The binder covers a sheet of largely hydrophobic strands, a neighboring helix and several polar, charged loops on its target, a bacterial Phage-Barnase-EndoU-ColicinE5/D-RelE like nuclease 2 domain-containing protein.

The target sequence, possibly a single domain: MNDEPLIFIDHNGRKIRLTSERQNHILEHPEMLEQLNKIRETISSPEIVIATDADKTVHVYHRYYNTTPVTSKFLLVVVKMLDDDAFILTAFFSNRSKKGSILWQA

The starting minibinder, 91 residues long: QNYELDPNLSIAEQKEDALSMMNGYAYFLKDAVEAEDKEAFSAASSFLADSEFKEYVELGKNFLKEHDPELYEKEVKEVEEIKAKAEAKLQ

A model of the two together, with the target as the first chain:
């Protein structure tokens, strides 16, 4: 009944929302099935957070994983940052980090 | 700079990497369109306007076309359908 978003807490204590609609869309991709725990971990303990060059309000949280359902080893979680809100846009695996300005690095 | 398609990976591993990159792009756009969210679509568009990411996706597409043309046609068709739907829905 209640379509409440999941709330993740990032490495700086900021709340990041994942709506059930976006969660469903991410999980429609087969390699993202059962990967919600990695999304949570990447938000809470990223290795690098990048602000994209084209849009500084888009931040990409990265975490390396030795074992994934595919050959790509980085999980990228793309977050939109607003003044009073932050929410996950999408997440996917890649073998590259996103180019941009480094906001945080472990 | 650390990652390009690694020629030491098996062909199967390289195909999965290429597919993952193409699908990440497609699902980012699909999510933005299905949410009818202009901010998500704008973010997806700016993400893909970055020439480095665009180049990497094209490398993956070319690799699939060369080494598994049947999978390429299937996956490219799906990606193109998602892209066309997104462009038609958002101005």
């Amino acid at each position: 009944m209640n379509d409440e978003p999941l709330i993740f807490i990032d490495h700086n204590g900021r709340k990041i929302r994942l709506t059930s609609e976006r969660q469903n869309h991410i999980l429609e991709h087969p390699e993202m099935l059962e990967q919600l725990n990695k999304i949570r971990e990447t938000i809470s303990s990223p290795e690098i957070v990048i602000a994209t060059d084209a849009d500084k309000t888009v931040h990409v949280y990265h975490r390396y994983y030795n074992t994934t359902p595919v050959t790509s080893k980085f999980l990228l979680v793309v977050v939109k940052m607003l003044d009073d809100d932050a929410f996950i846009l999408t997440a996917f695996f890649s073998n590259r980090s996103k180019k941009g300005s480094i906001l945080w690095q472990a | 700079q650390n990652y390009e398609l690694d020629p030491n990976l098996s062909i199967a591993e390289q195909k999965e990497d290429a597919l993952s990159m193409m699908n990440g792009y497609a699902y980012f756009l699909k999510d933005a369109v299905e949410a009818e969210d202009k901010e998500a679509f704008s973010a997806a568009s700016s993400f893909l306007a970055d020439s480095e990411f665009k180049e990497y996706v094209e490398l993956g597409k070319n690799f699939l076309k060369e080494h598994d043309p049947e999978l390429y046609e299937k996956e490219v068709k799906e990606v193109e359908e998602i892209k066309a739907k997104a462009e038609a829905k958002l101005q």

All structures and binding outcomes here are computed predictions, not measurements. Each variant is compared with the working design, the best so far, and only improvements carry forward.

Problem: If we swap in Y3F, does the binder hold the target any differently?

Solution: Not really; predicted binding is similar, so Y3 stays. This loop tyrosine rests against target F74 and R96, with a backbone hydrogen bond to R96. Phenylalanine only grazes R96, suggesting those contacts contribute little.

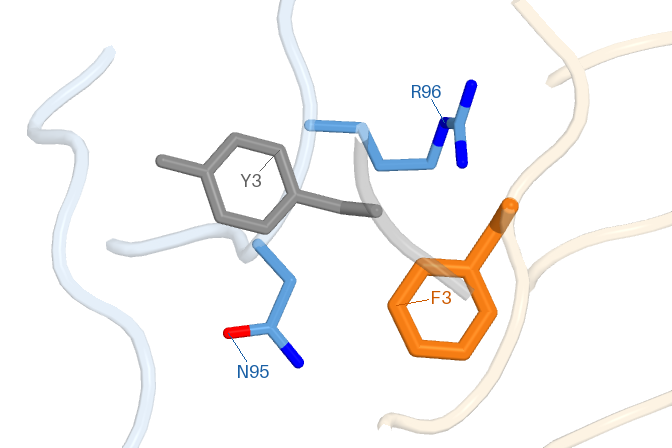
Y3F near target N95 and R96 (blue), with the old side chain gray, the new one orange and the old binder overlaid on the new pose. These views use one predicted model apiece and draw its polar contacts as dashes; some don't hold up in repeat predictions, and the text doesn't count them.

Problem: With D31L+D50Q, would the binder hold on more firmly?

Solution: No, less firmly, the model predicts, and it finds no reliable placement. Binder D31 in helix 1 normally hydrogen-bonds to target T90, while loop residue D50 pairs with target K98. Losing either carboxylate could be responsible.

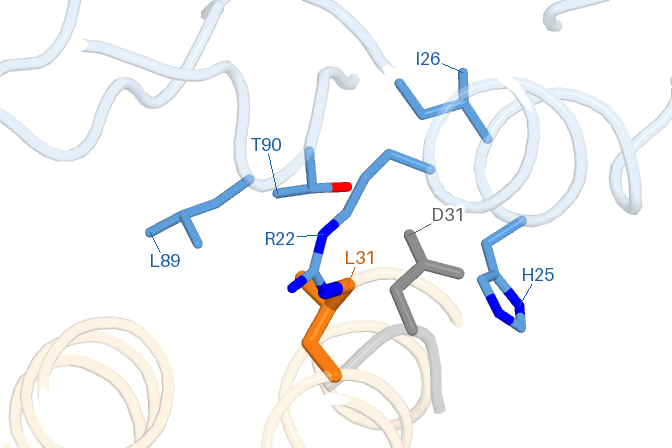
D31L near target H25 and T90.

Problem: If you try E16F+D37E, what should you anticipate?

Solution: A predicted decline, with the pose uncertain. Binder E16 in helix 1 touches target V70, and loop residue D37 forms a salt bridge with target R22. The bulky ring or the longer acid may fit poorly.

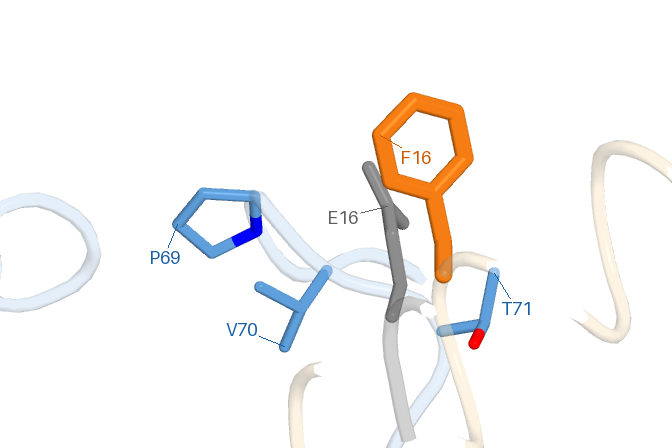
E16F beside target P69, V70 and T71.

Problem: D17L: keep or toss?

Solution: Toss; modeled binding worsens and no dependable pose emerges. D17 in helix 1 hydrogen-bonds to target S72 and N95. Leucine's side chain cannot, which probably explains the decline.

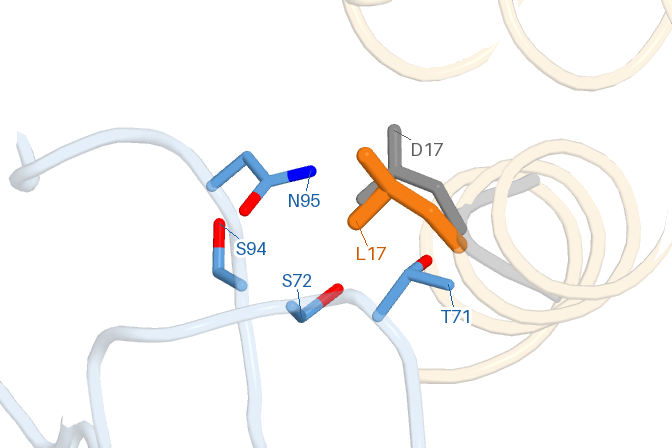
D17L overlaid on the earlier pose, near target S72 and N95.

Problem: Would ordering D17L+Y27E give me a better binder?

Solution: No, a worse one is predicted, with unresolved geometry. Besides losing D17's hydrogen bonds, helix 1 loses the ring lying against target H29. Since D17L alone hurts, Y27E's effect is unclear.

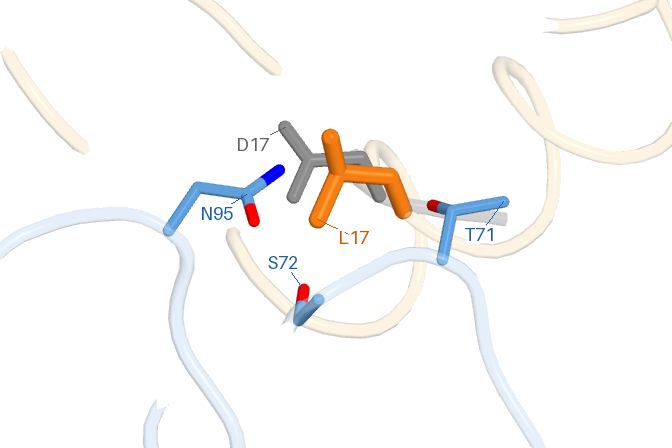
D17L on the earlier pose, beside target T71, S72 and N95.

Problem: What is your verdict on E52D: help, hindrance or neither?

Solution: A predicted help, and it joins the working design. E52 in helix 3 simply touches target K99. The shorter aspartate adds a salt bridge to target K98 and a hydrogen bond to K99's backbone, apparently positioning its charge better against this basic loop.

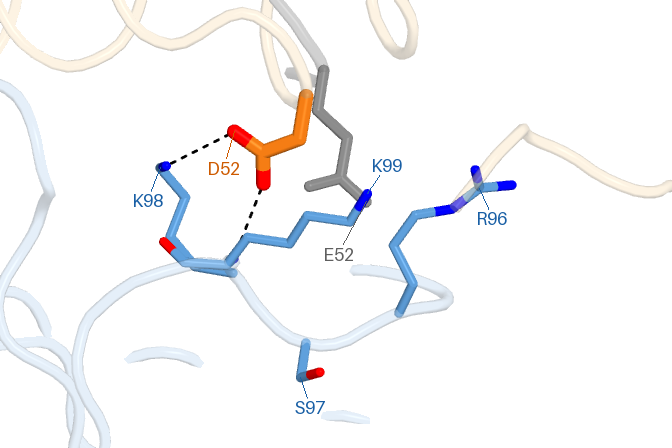
E52D beside target K98 and K99.

Problem: Does swapping in E13Q+D37P change the binder's hold?

Solution: Yes, its predicted hold weakens, and its placement is doubtful. E13 in helix 1 contacts target T71, and glutamine removes its charge. Proline removes D37's pairing with target R22 and restricts the binder's loop. Either substitution could matter.

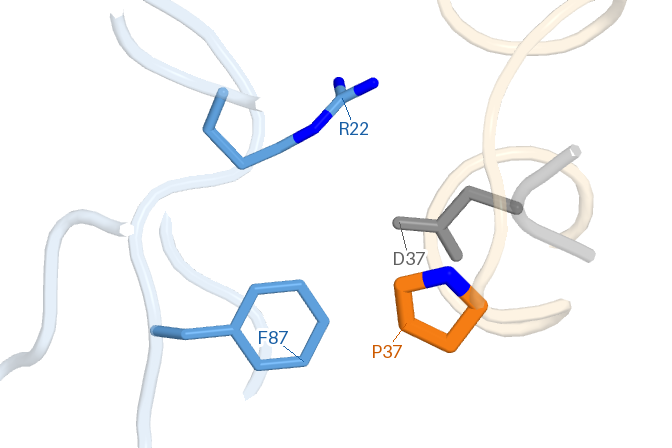
D37P near target R22 and F87.

Problem: Would the binder grip more firmly with A43F?

Solution: No, far less firmly in the prediction, which yields no convincing pose. A43 in helix 2 sits against target V58 on the sheet, where a phenyl ring probably lacks room.

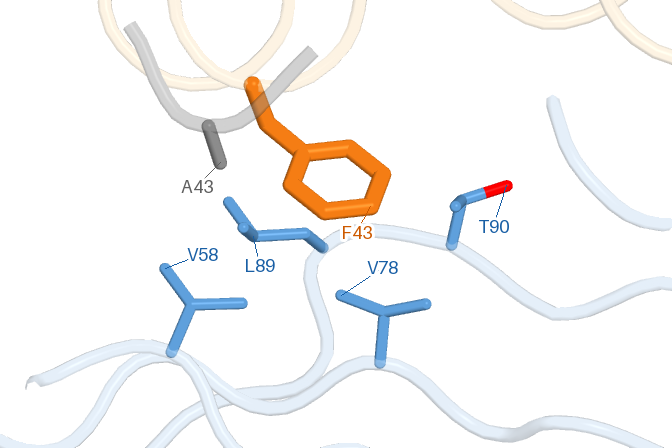
A43F among target V58, V78, L89 and T90.

Problem: What would you expect from D37S+D50A?

Solution: A large predicted decline, without a trustworthy pose. The binder gives up its salt bridges to target R22 and K98 together, plausibly loosening separate edges of the interface.

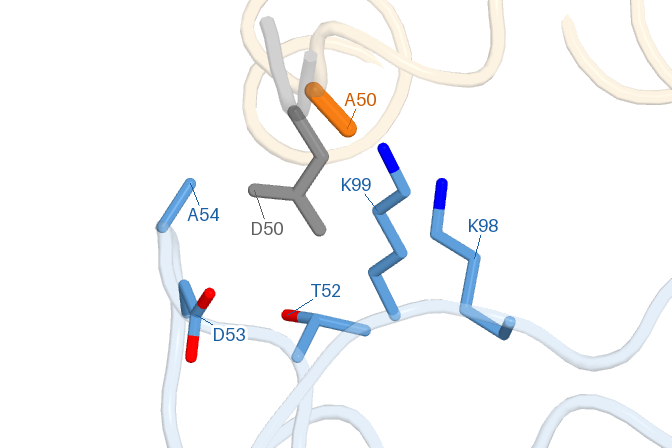
D50A near target D53, A54 and K98.

Problem: A35P+D37L: keep or toss, binding-wise?

Solution: Toss; computed binding worsens. Binder loop position 35 only brushes the target before and after, while leucine at 37 replaces the salt bridge to target R22 with no lasting contact. That loss or proline's rigidity may be responsible.

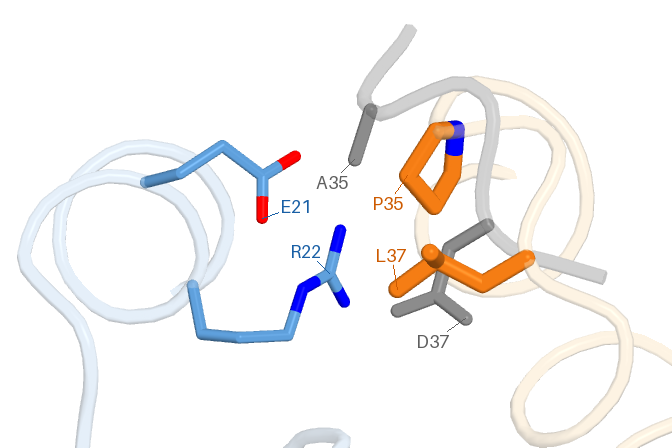
A35P+D37L near target E21 and R22.

Problem: Would Y27I+E39S be a better binder to order?

Solution: No, it is predicted to be worse. Isoleucine still contacts target H29. Serine in helix 2 touches target L82 and F87 but lacks E39's salt bridge to target K80. Binder D37 also loses target R22, and new salt bridges elsewhere apparently do not compensate.

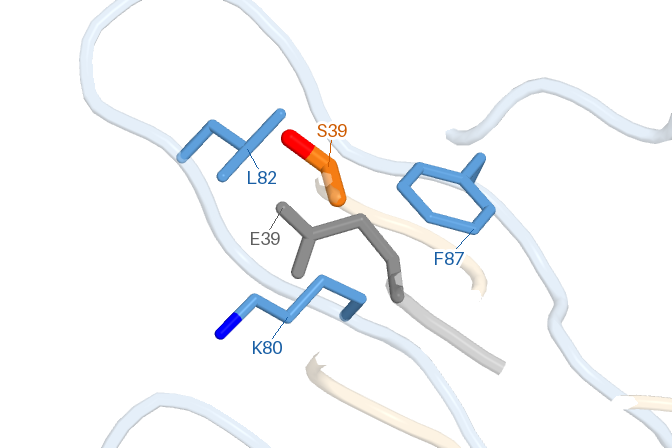
E39S beside target K80, L82 and F87.

Problem: Is D31S+A40V a help, a hindrance or neither?

Solution: A large predicted help, and both carry forward. In the working design, D31 touches target H25 and hydrogen-bonds to H29; serine bonds to target R22 and H25. A40 in helix 2 scarcely reaches target L89, whereas valine nestles against target R22 and F87. Better polar fit and added packing may both contribute, despite lost salt bridges from binder D37 and E39.

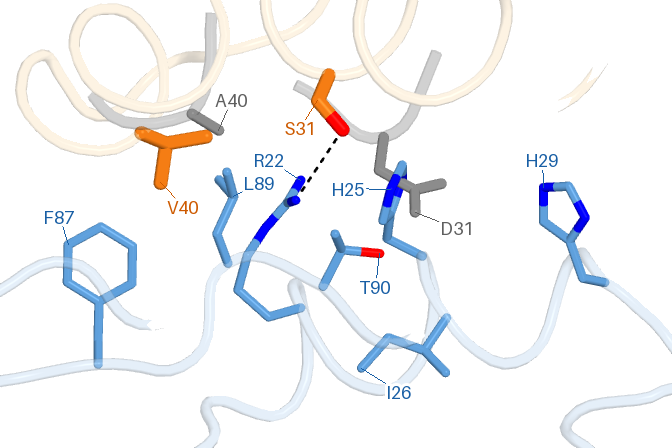
D31S+A40V near target R22, H25 and F87.

Problem: If we swap in E39P+L59M, does the hold change?

Solution: Yes, the modeled hold weakens. Proline retains E39's contact with target F87 but loses L82, and may distort helix 2. In helix 3, methionine loses L59's faint contact with target R96.

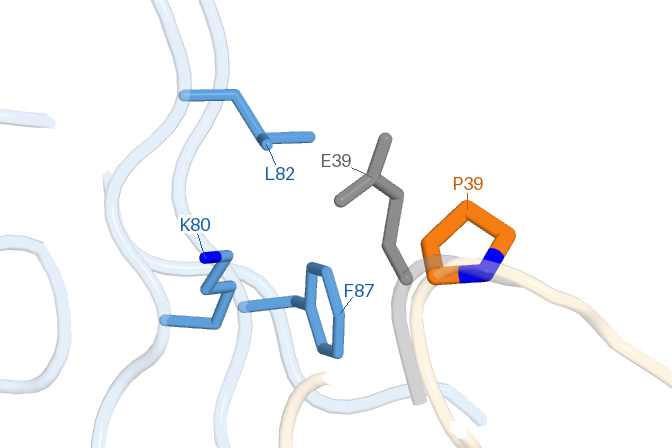
E39P near target K80, L82 and F87.

Problem: Given S46R, would the binder hold more firmly?

Solution: No, it is expected to hold far less firmly. Both side chains touch target D55 from helix 2, but arginine forms no salt bridge. Binder Y27, F28 and F47 shift their packing, so its bulk may disturb the wider fit.

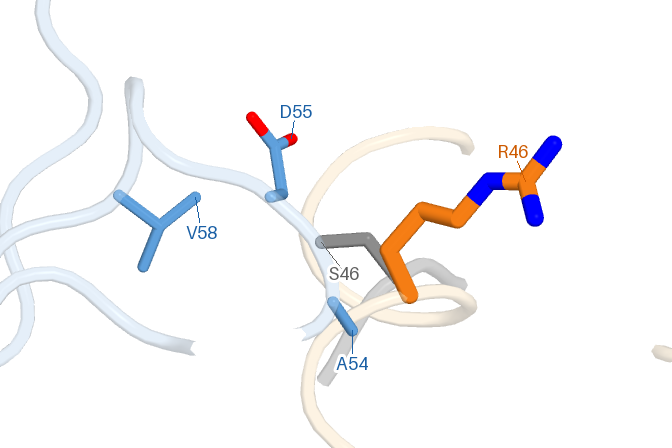
S46R beside target A54, D55 and V58.

Problem: If you try S31D+D52E, what outcome do you anticipate?

Solution: A large predicted decline. Aspartate trades serine's hydrogen bonds to target R22 and H25 for a salt bridge to R22, while glutamate preserves the contacts with target K98 and K99. This points toward position 31, although the earlier E52D result suggests both reversals matter.

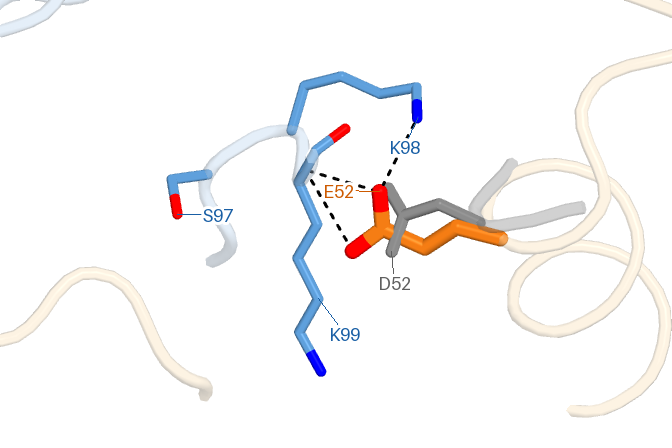
D52E beside target S97, K98 and K99.

Problem: F47L: keep or toss?

Solution: Toss; predicted binding worsens. From helix 2, phenylalanine contacts target T52, V58, V60, V78 and K98. Leucine merely skims target T52 and L89, probably leaving this largely hydrophobic patch underfilled.

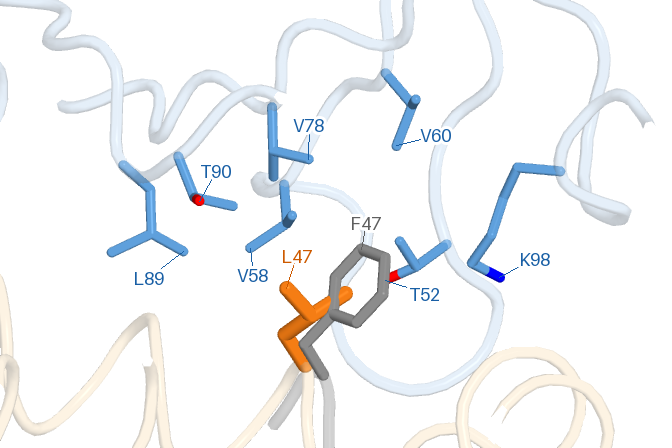
F47L among target T52, V58, V60 and V78.

Problem: Would ordering Y3F+E39M improve on my binder?

Solution: No, it is predicted to be far worse. The binder's ring moves from target R96 to S97, while methionine retains target L82 and F87 and adds K80. Binder Y27, F28 and A43 lose some packing, but the contacts do not clearly explain so large a drop.

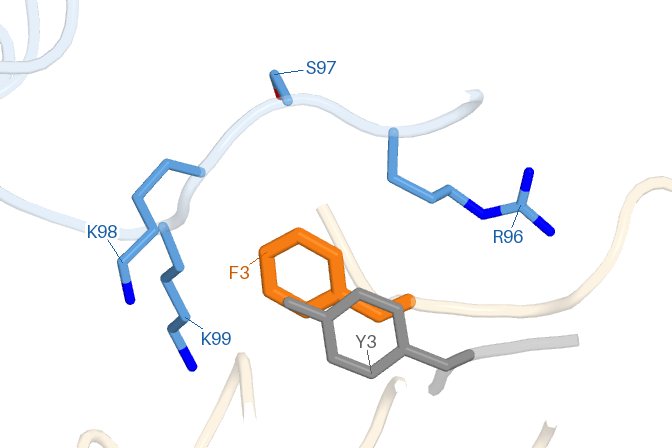
Y3F near target R96 and S97.

Problem: Could you give your verdict on F41A?

Solution: Neither help nor hindrance is predicted, so F41 stays. Neither side chain at this helix 2 position makes sustained contact with the target, which probably explains the indifference.

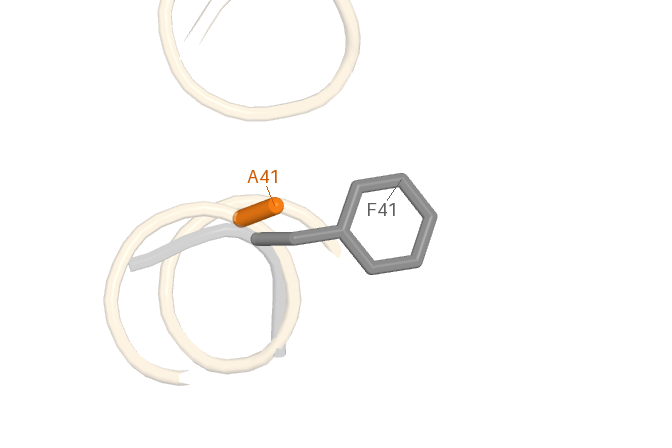
F41A, with no target residue close enough to draw.

Problem: With G24N+Y27H swapped in, does the binder hold on differently?

Solution: Yes, it is predicted to hold better, and both are kept. Where glycine in helix 1 has no stable contact, asparagine lies against target F92 and hydrogen-bonds to F93's backbone. Histidine exchanges tyrosine's bond to the target I26 backbone for one to target H29, touches E28, and bonds to H25 through its own backbone. Either substitution may supply the gain.

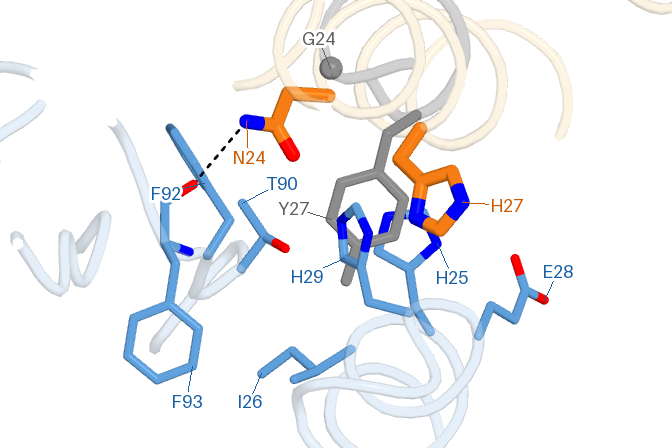
G24N+Y27H near target H25, H29, F92 and F93.

The best design overall carries G24N+Y27H+D31S+A40V+E52D. It is predicted to bind far better than the start, with a confidently modeled interface.

Its sequence: QNYELDPNLSIAEQKEDALSMMNNYAHFLKSAVEAEDKEVFSAASSFLADSDFKEYVELGKNFLKEHDPELYEKEVKEVEEIKAKAEAKLQ

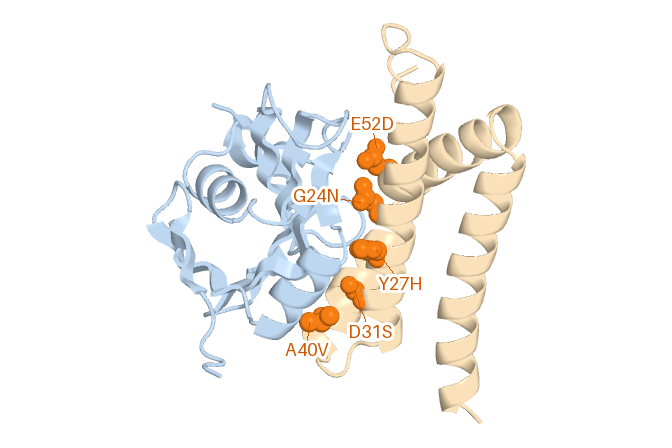
The final complex, with the target pale blue, the binder pale orange and side chains changed from the start as orange spheres.

The predictions favor a binder that covers the target's sheet with well-sized hydrophobic groups: aromatic F47 against target V58, V60 and V78, F28 against target L89 and F92, and a small alanine at 43. Around these, they favor short acids, with binder D17 bonding to target S72 and D52 meeting target K98 and K99, probably supported by binder D50.

They also favor two pairs, each introduced together: small polar S31 with hydrophobic V40 around target R22, and hydrogen-bonding N24 with H27, facing target F93 and H29 respectively. They disfavor leucine at binder positions 17 or 47, phenylalanine at 43 and arginine at 46. Replacing binder D37, E39 or D50, or introducing proline, also fares poorly, although that evidence comes entirely from combined substitutions.